# A minibinder meets a bacterial Nudix hydrolase

The target is a bacterial Nudix hydrolase domain-containing protein, and the binder is a helical miniprotein. Every structure and binding outcome here comes from computer prediction, with nothing measured in an assay.

Target sequence: MPSNPELQSAAENVTIVDENNHVLGAVPRRQMREEKLCHRATYVFVFNSKGQLYVQERTLSKDIYPGYFEPVTGGVVAEGESYDVAAVRELAEELGIENTPLEPLFHFYFHNEDCKVWGRVYCCQYDGELTLQEEEVAGVILESPEEVLSNRFSRRYTPDSLIALERLMHFYAGN

Starting binder: GDEIVSASEALFLMFQAPMQMRNPSLKRRVMNEDDDDDDGDGEITVSTVRRLRAEGTDEAQEELMRLLRRAVRAALQ

The binder sits on the target mainly through helices 1 and 4. Along helix 1, A7 and S8 meet target E146, L11 and M14 lean on target Y172, and F12 and F15 flank target F47. Helix 4 lays R69, V72, R73 and L76 along the target helix carrying M169, H170 and A173. Binder R22, in a loop, forms a salt bridge with target E103.

Each design below makes changes to the incumbent, the best binder so far, and is compared with it.

## The helices and the loop at position 22

What do S to N at position 8 and F to Y at position 15 do to binding?

Prediction: Binding suffers badly, and no reliable complex emerges. In the incumbent, S8 hydrogen-bonds to target E146, while F15 rests against target F47, C123 and C124. Asparagine may overreach, or tyrosine's hydroxyl may lack room.

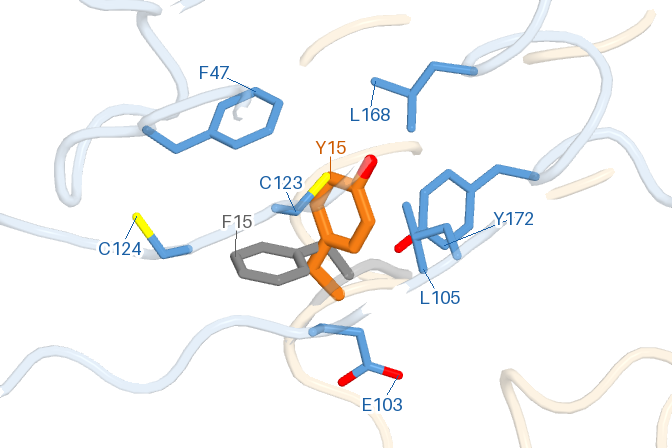
F to Y at position 15, overlaid on the earlier pose near target F47 and C123, with the old side chain gray, the new one orange and target residues blue. These views use one predicted model apiece and draw its polar contacts as dashes; the text goes by what most predictions agree on, which may be fewer bonds.

With R to K at position 22 and R to A at position 73, is the complex more or less stable?

Prediction: More stable, making this the incumbent. K22 keeps the salt bridge to target E103 but leaves Y172. A73 gives up arginine's hydrogen bond to the backbone of target A173, while binder A7 gains a backbone hydrogen bond to target E146. Neither arginine seems essential.

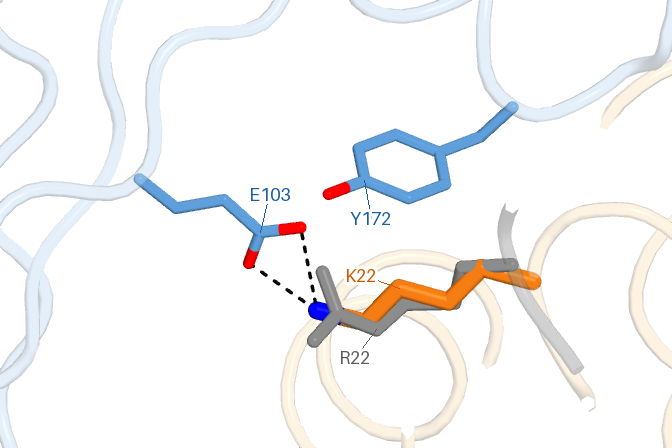
R to K at position 22, beside target E103 and Y172.

Is the target bound less tightly after V to L at position 72 and L to K at position 76?

Prediction: Yes, far less tightly, with no dependable pose. Both original side chains touch target M169. Leucine preserves that greasy character, whereas lysine brings a charge to it and is the likelier culprit.

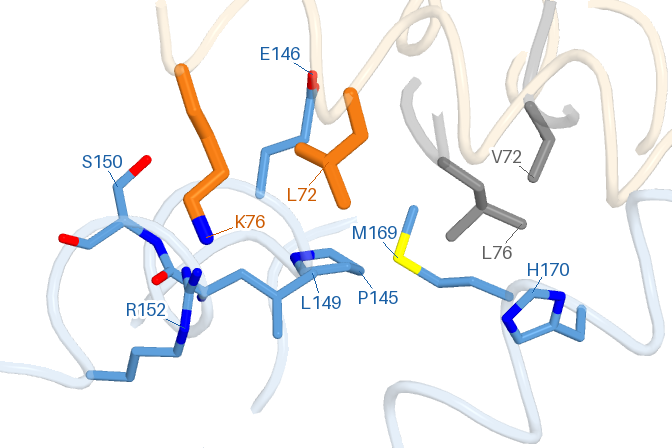
V to L at position 72 and L to K at position 76, overlaid on the earlier pose near target M169 and H170.

## The phenylalanines beside target F47

Are S to G at position 6 and F to R at position 12 an upgrade or a downgrade?

Prediction: A steep downgrade, leaving the binder's placement uncertain. Glycine removes the hydroxyl that bonds to target E146. Arginine replaces a ring lying against target F47, S49 and G51 with a flexible, charged chain. Either loss could matter.

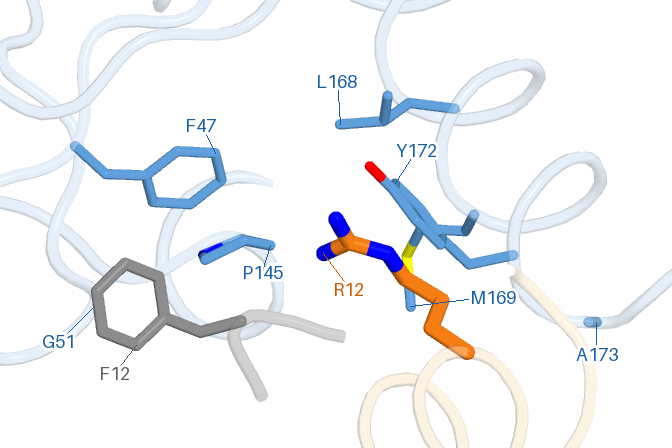
F to R at position 12, overlaid on the earlier pose, with target F47 and G51.

Do F to K at position 15 and K to Y at position 22 improve binding, or are they a liability?

Prediction: They are a serious liability, and no convincing pose remains. Lysine puts a charge where F15 covers target F47, C123, C124 and Q125, and tyrosine cannot form a salt bridge with target E103.

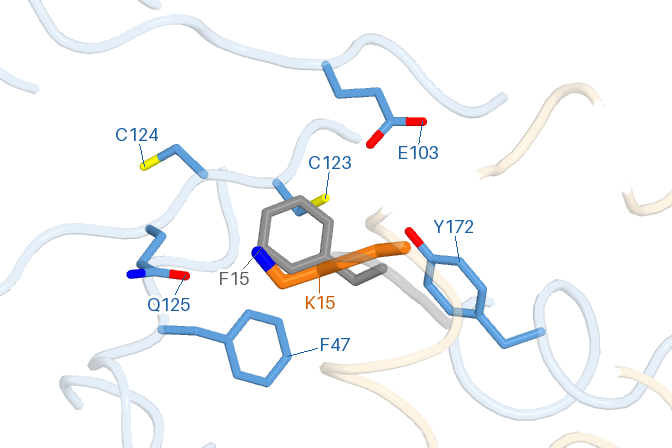
F to K at position 15, near target F47, C123 and C124.

Is it favorable to combine F to R at position 12, F to Y at position 15 and K to H at position 22?

Prediction: No, strongly unfavorable, without a trustworthy complex. Both rings beside target F47 give way to more polar groups, and the mostly neutral histidine is probably a weaker partner for target E103.

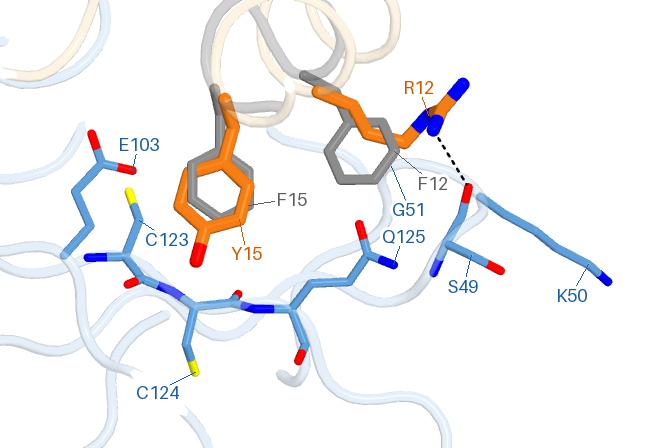
F to Y at position 15 and F to R at position 12, near target S49, G51 and C123.

## Around target M169 and Y172

How does binding respond to K to M at position 27, A to L at position 73 and L to I at position 76?

Prediction: It suffers greatly, although the binder still docks. M27 grazes target G174, L73 settles against A173, and I76 retains M169 and H170. Binder S8 loses a backbone hydrogen bond to target E146, and L11 shifts from target F47 and L168 toward P145. These contacts hardly explain so large a drop.

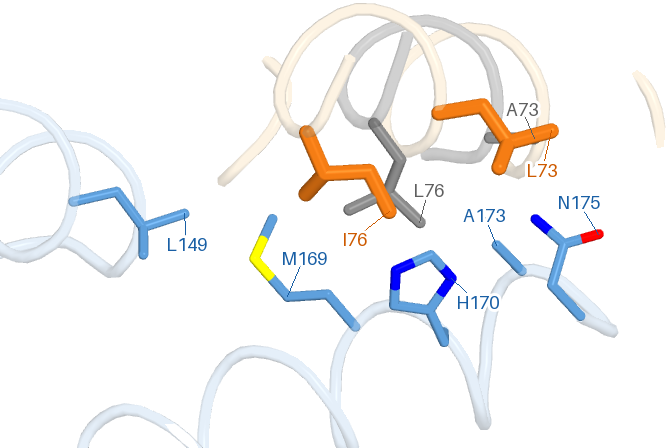
L to I at position 76 and A to L at position 73, near target M169, H170 and A173.

Would F to R at position 12 and V to W at position 72 make the complex more or less stable?

Prediction: Much less stable, with no credible arrangement. The phenylalanine against target F47 is gone again, and tryptophan may be too bulky for valine's place by target M169 and A173.

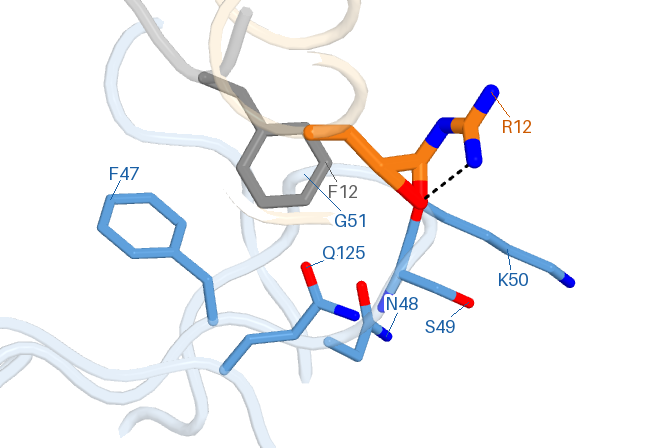
F to R at position 12, near target F47, S49 and G51.

Do S to T at position 6, M to L at position 14 and M to S at position 19 loosen the grip?

Prediction: No, they tighten it, and all three pass into the new incumbent. T6 preserves the hydrogen bond to target E146, L14 stays against Y172, and S19 drops a faint contact with E103. Binder L11 makes the same shift toward target P145 seen earlier, so that shift does not decide outcomes. Leucine, less flexible than methionine, may cover the tyrosine ring at lower cost.

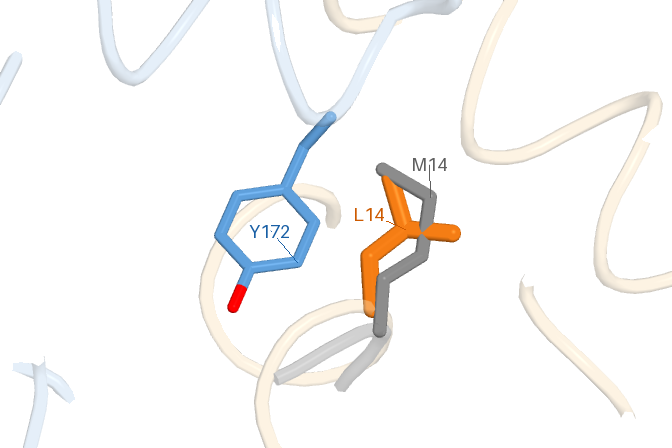
M to L at position 14, beside target Y172.

Is the design with A to M at position 7 and K to Q at position 22 a step up or down?

Prediction: Neither; it is a sideways move, and the incumbent stays. M7 reaches beyond target E146 to P145 and M169, but lacks alanine's backbone hydrogen bond. K22 by now only brushes target E103 and Y172, and Q22 rests on Y172. The charge at position 22 appears dispensable here.

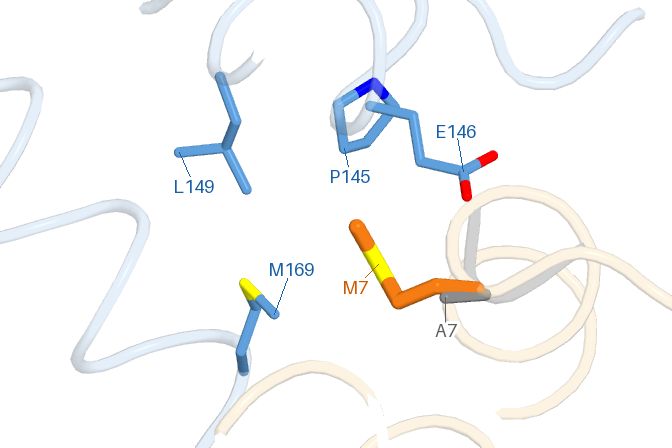
A to M at position 7, near target P145, E146 and M169.

Do L to K at position 11 and F to W at position 15 help or hurt?

Prediction: They hurt severely, and the binder finds no settled position. L11 sits among target P145, M169 and Y172, a nonpolar setting where a charge should be costly. Tryptophan may also overfill the space F15 occupies between target F47 and Y172.

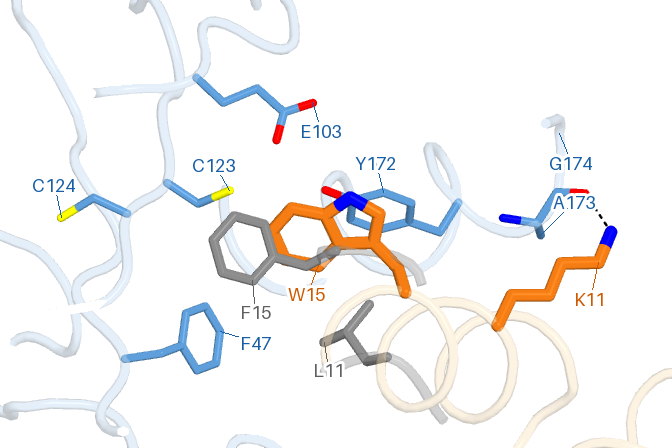
F to W at position 15 and L to K at position 11, near target F47, C123 and Y172.

Are L to V at position 14 and L to F at position 76 favorable?

Prediction: No, highly unfavorable, with the docking left in doubt. Valine may fall short of target Y172 and is a poorer helix former, while phenylalanine may crowd target M169 and H170.

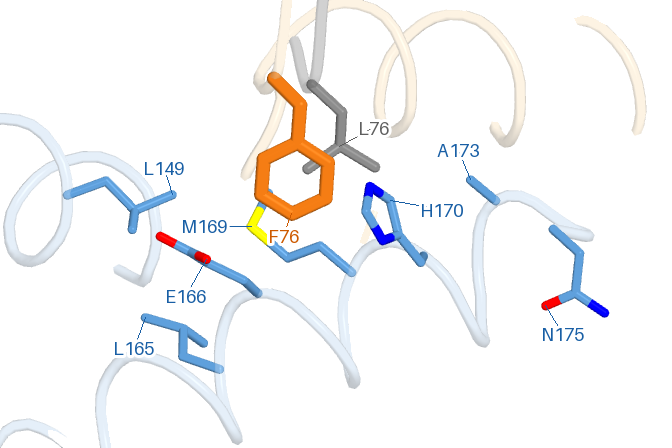
L to F at position 76, near target M169 and H170.

What is the effect of A to G at position 7, R to N at position 69 and L to M at position 76?

Prediction: Binding weakens sharply. Yet G7 keeps the backbone hydrogen bond to target E146, N69 adds one to Y172's backbone, and M76 still meets M169 and H170. Binder L11 shifts back toward target F47 and L168, and F15 loses target Q125. The contacts offer little explanation; glycine and asparagine may destabilize their helices.

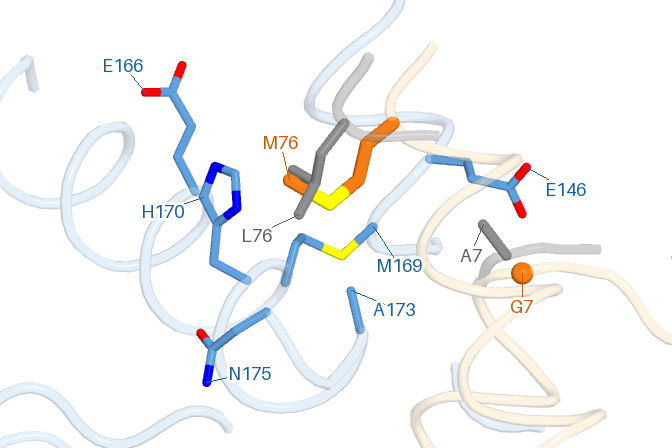
L to M at position 76 and A to G at position 7, with target E146, M169 and H170.

Does the complex gain or lose stability with P to A at position 18 and V to L at position 72?

Prediction: It gains stability, and this design becomes the incumbent. L72 touches target Y172 as well as M169 and A173. A18 just brushes Y172, and removing proline may relax helix 1. Binder L11 regains target L168, F12 reaches target Q125, and K27 forms a salt bridge with target E103, although binder A7 loses its backbone hydrogen bond. Leucine evidently can fit at 72, strengthening the suspicion against lysine at 76.

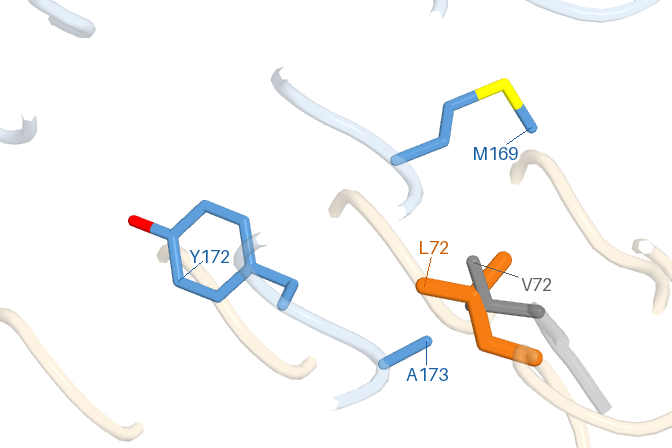
V to L at position 72, beside target M169, Y172 and A173.

## The rim and the binder's acidic loop

Is the target held less tightly after F to Y at position 12 and S to N at position 19?

Prediction: Yes, less tightly. Y12 keeps the ring against target F47, S49 and G51, and adds hydrogen bonds to Q125 and the N48 backbone. N19, like serine, only skims target E103. The new bonds may not repay the cost of taking a hydroxyl out of water.

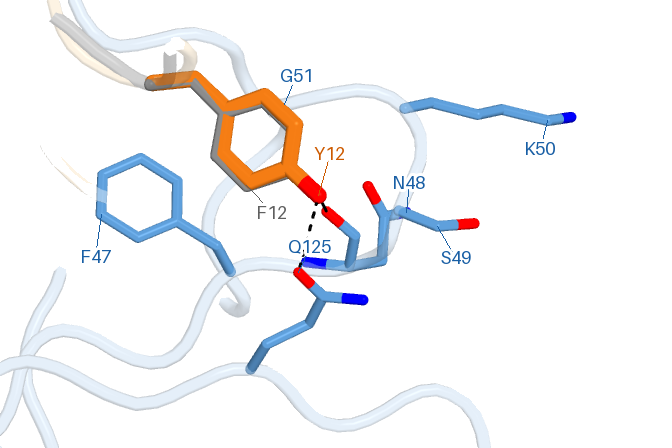
F to Y at position 12, near target F47, N48 and Q125.

Do S to R at position 19 and L to Y at position 72 amount to an upgrade or a downgrade?

Prediction: A major downgrade. R19 leans on target E103 without forming a salt bridge, and Y72 loses target Y172. Binder M31 gains target F171, but binder A7 and S8 lose some of their hold on target P145 and E146. A large ring at 72 may nudge the binder out of position.

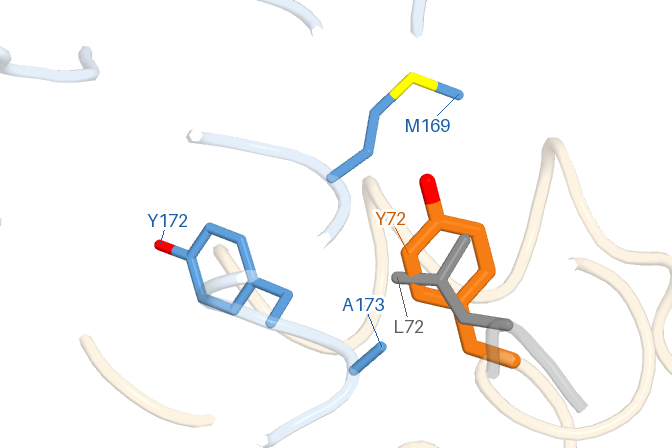
L to Y at position 72, beside target M169, Y172 and A173.

Are F to Y at position 12 and K to E at position 27 an asset or a liability?

Prediction: A heavy liability, yielding no reliable pose. Glutamate replaces the salt bridge to target E103 with a like charge. Since the earlier Y12 design still docks, repulsion probably contributes to this larger loss.

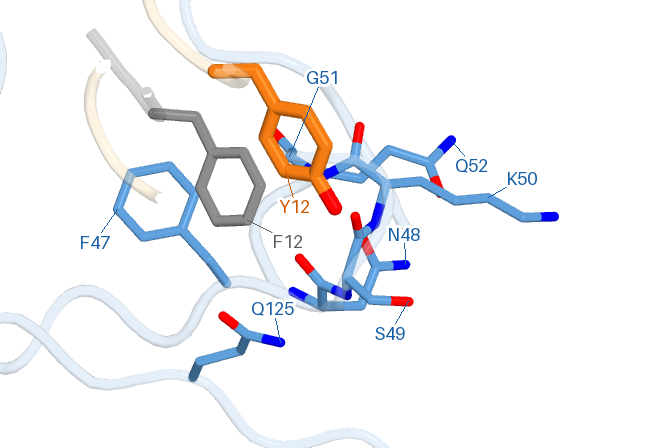
F to Y at position 12, overlaid on the earlier pose near target F47, G51 and Q125.

Would D to E at position 36 and E to K at position 43 favor binding?

Prediction: They are about neutral, and the incumbent stays. Both are loop positions without lasting target contact before or after, which probably explains why even a charge reversal matters little.

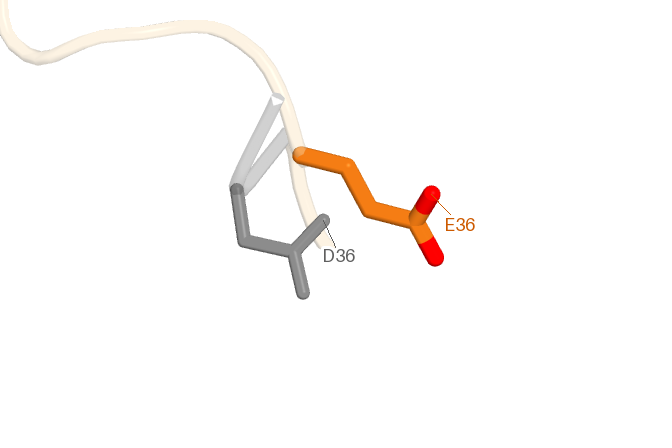
D to E at position 36, with no target residue close enough to be drawn.

## What this target wants

The best design is the one that introduces A18 and L72, while carrying forward T6, L14, S19, K22 and A73. It is predicted to bind far better than the start, with a confidently modelled interface.

Final binder: GDEIVTASEALFLLFQAASQMKNPSLKRRVMNEDDDDDDGDGEITVSTVRRLRAEGTDEAQEELMRLLRRALAAALQ

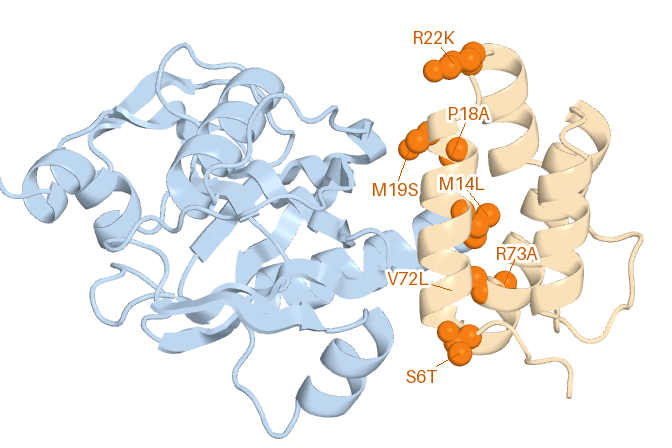
The whole final complex, with the target pale blue, the binder pale orange and side chains that differ from the start as orange spheres.

Because every design combines changes, lessons about single positions are inferences. The predictions favor a nonpolar core: binder F12 and F15 around target F47, and binder L11, L14, L72 and L76 along the target helix bearing M169 and Y172. Every design replacing F12, F15 or L76 fares worse, even with similar side chains.

At the edges, the predictions favor small hydroxyl-bearing residues at binder positions 6 and 8 for target E146, and lysine at 27 for target E103. They argue against charges in the core, large rings at 72 and 76, and an acid facing E103.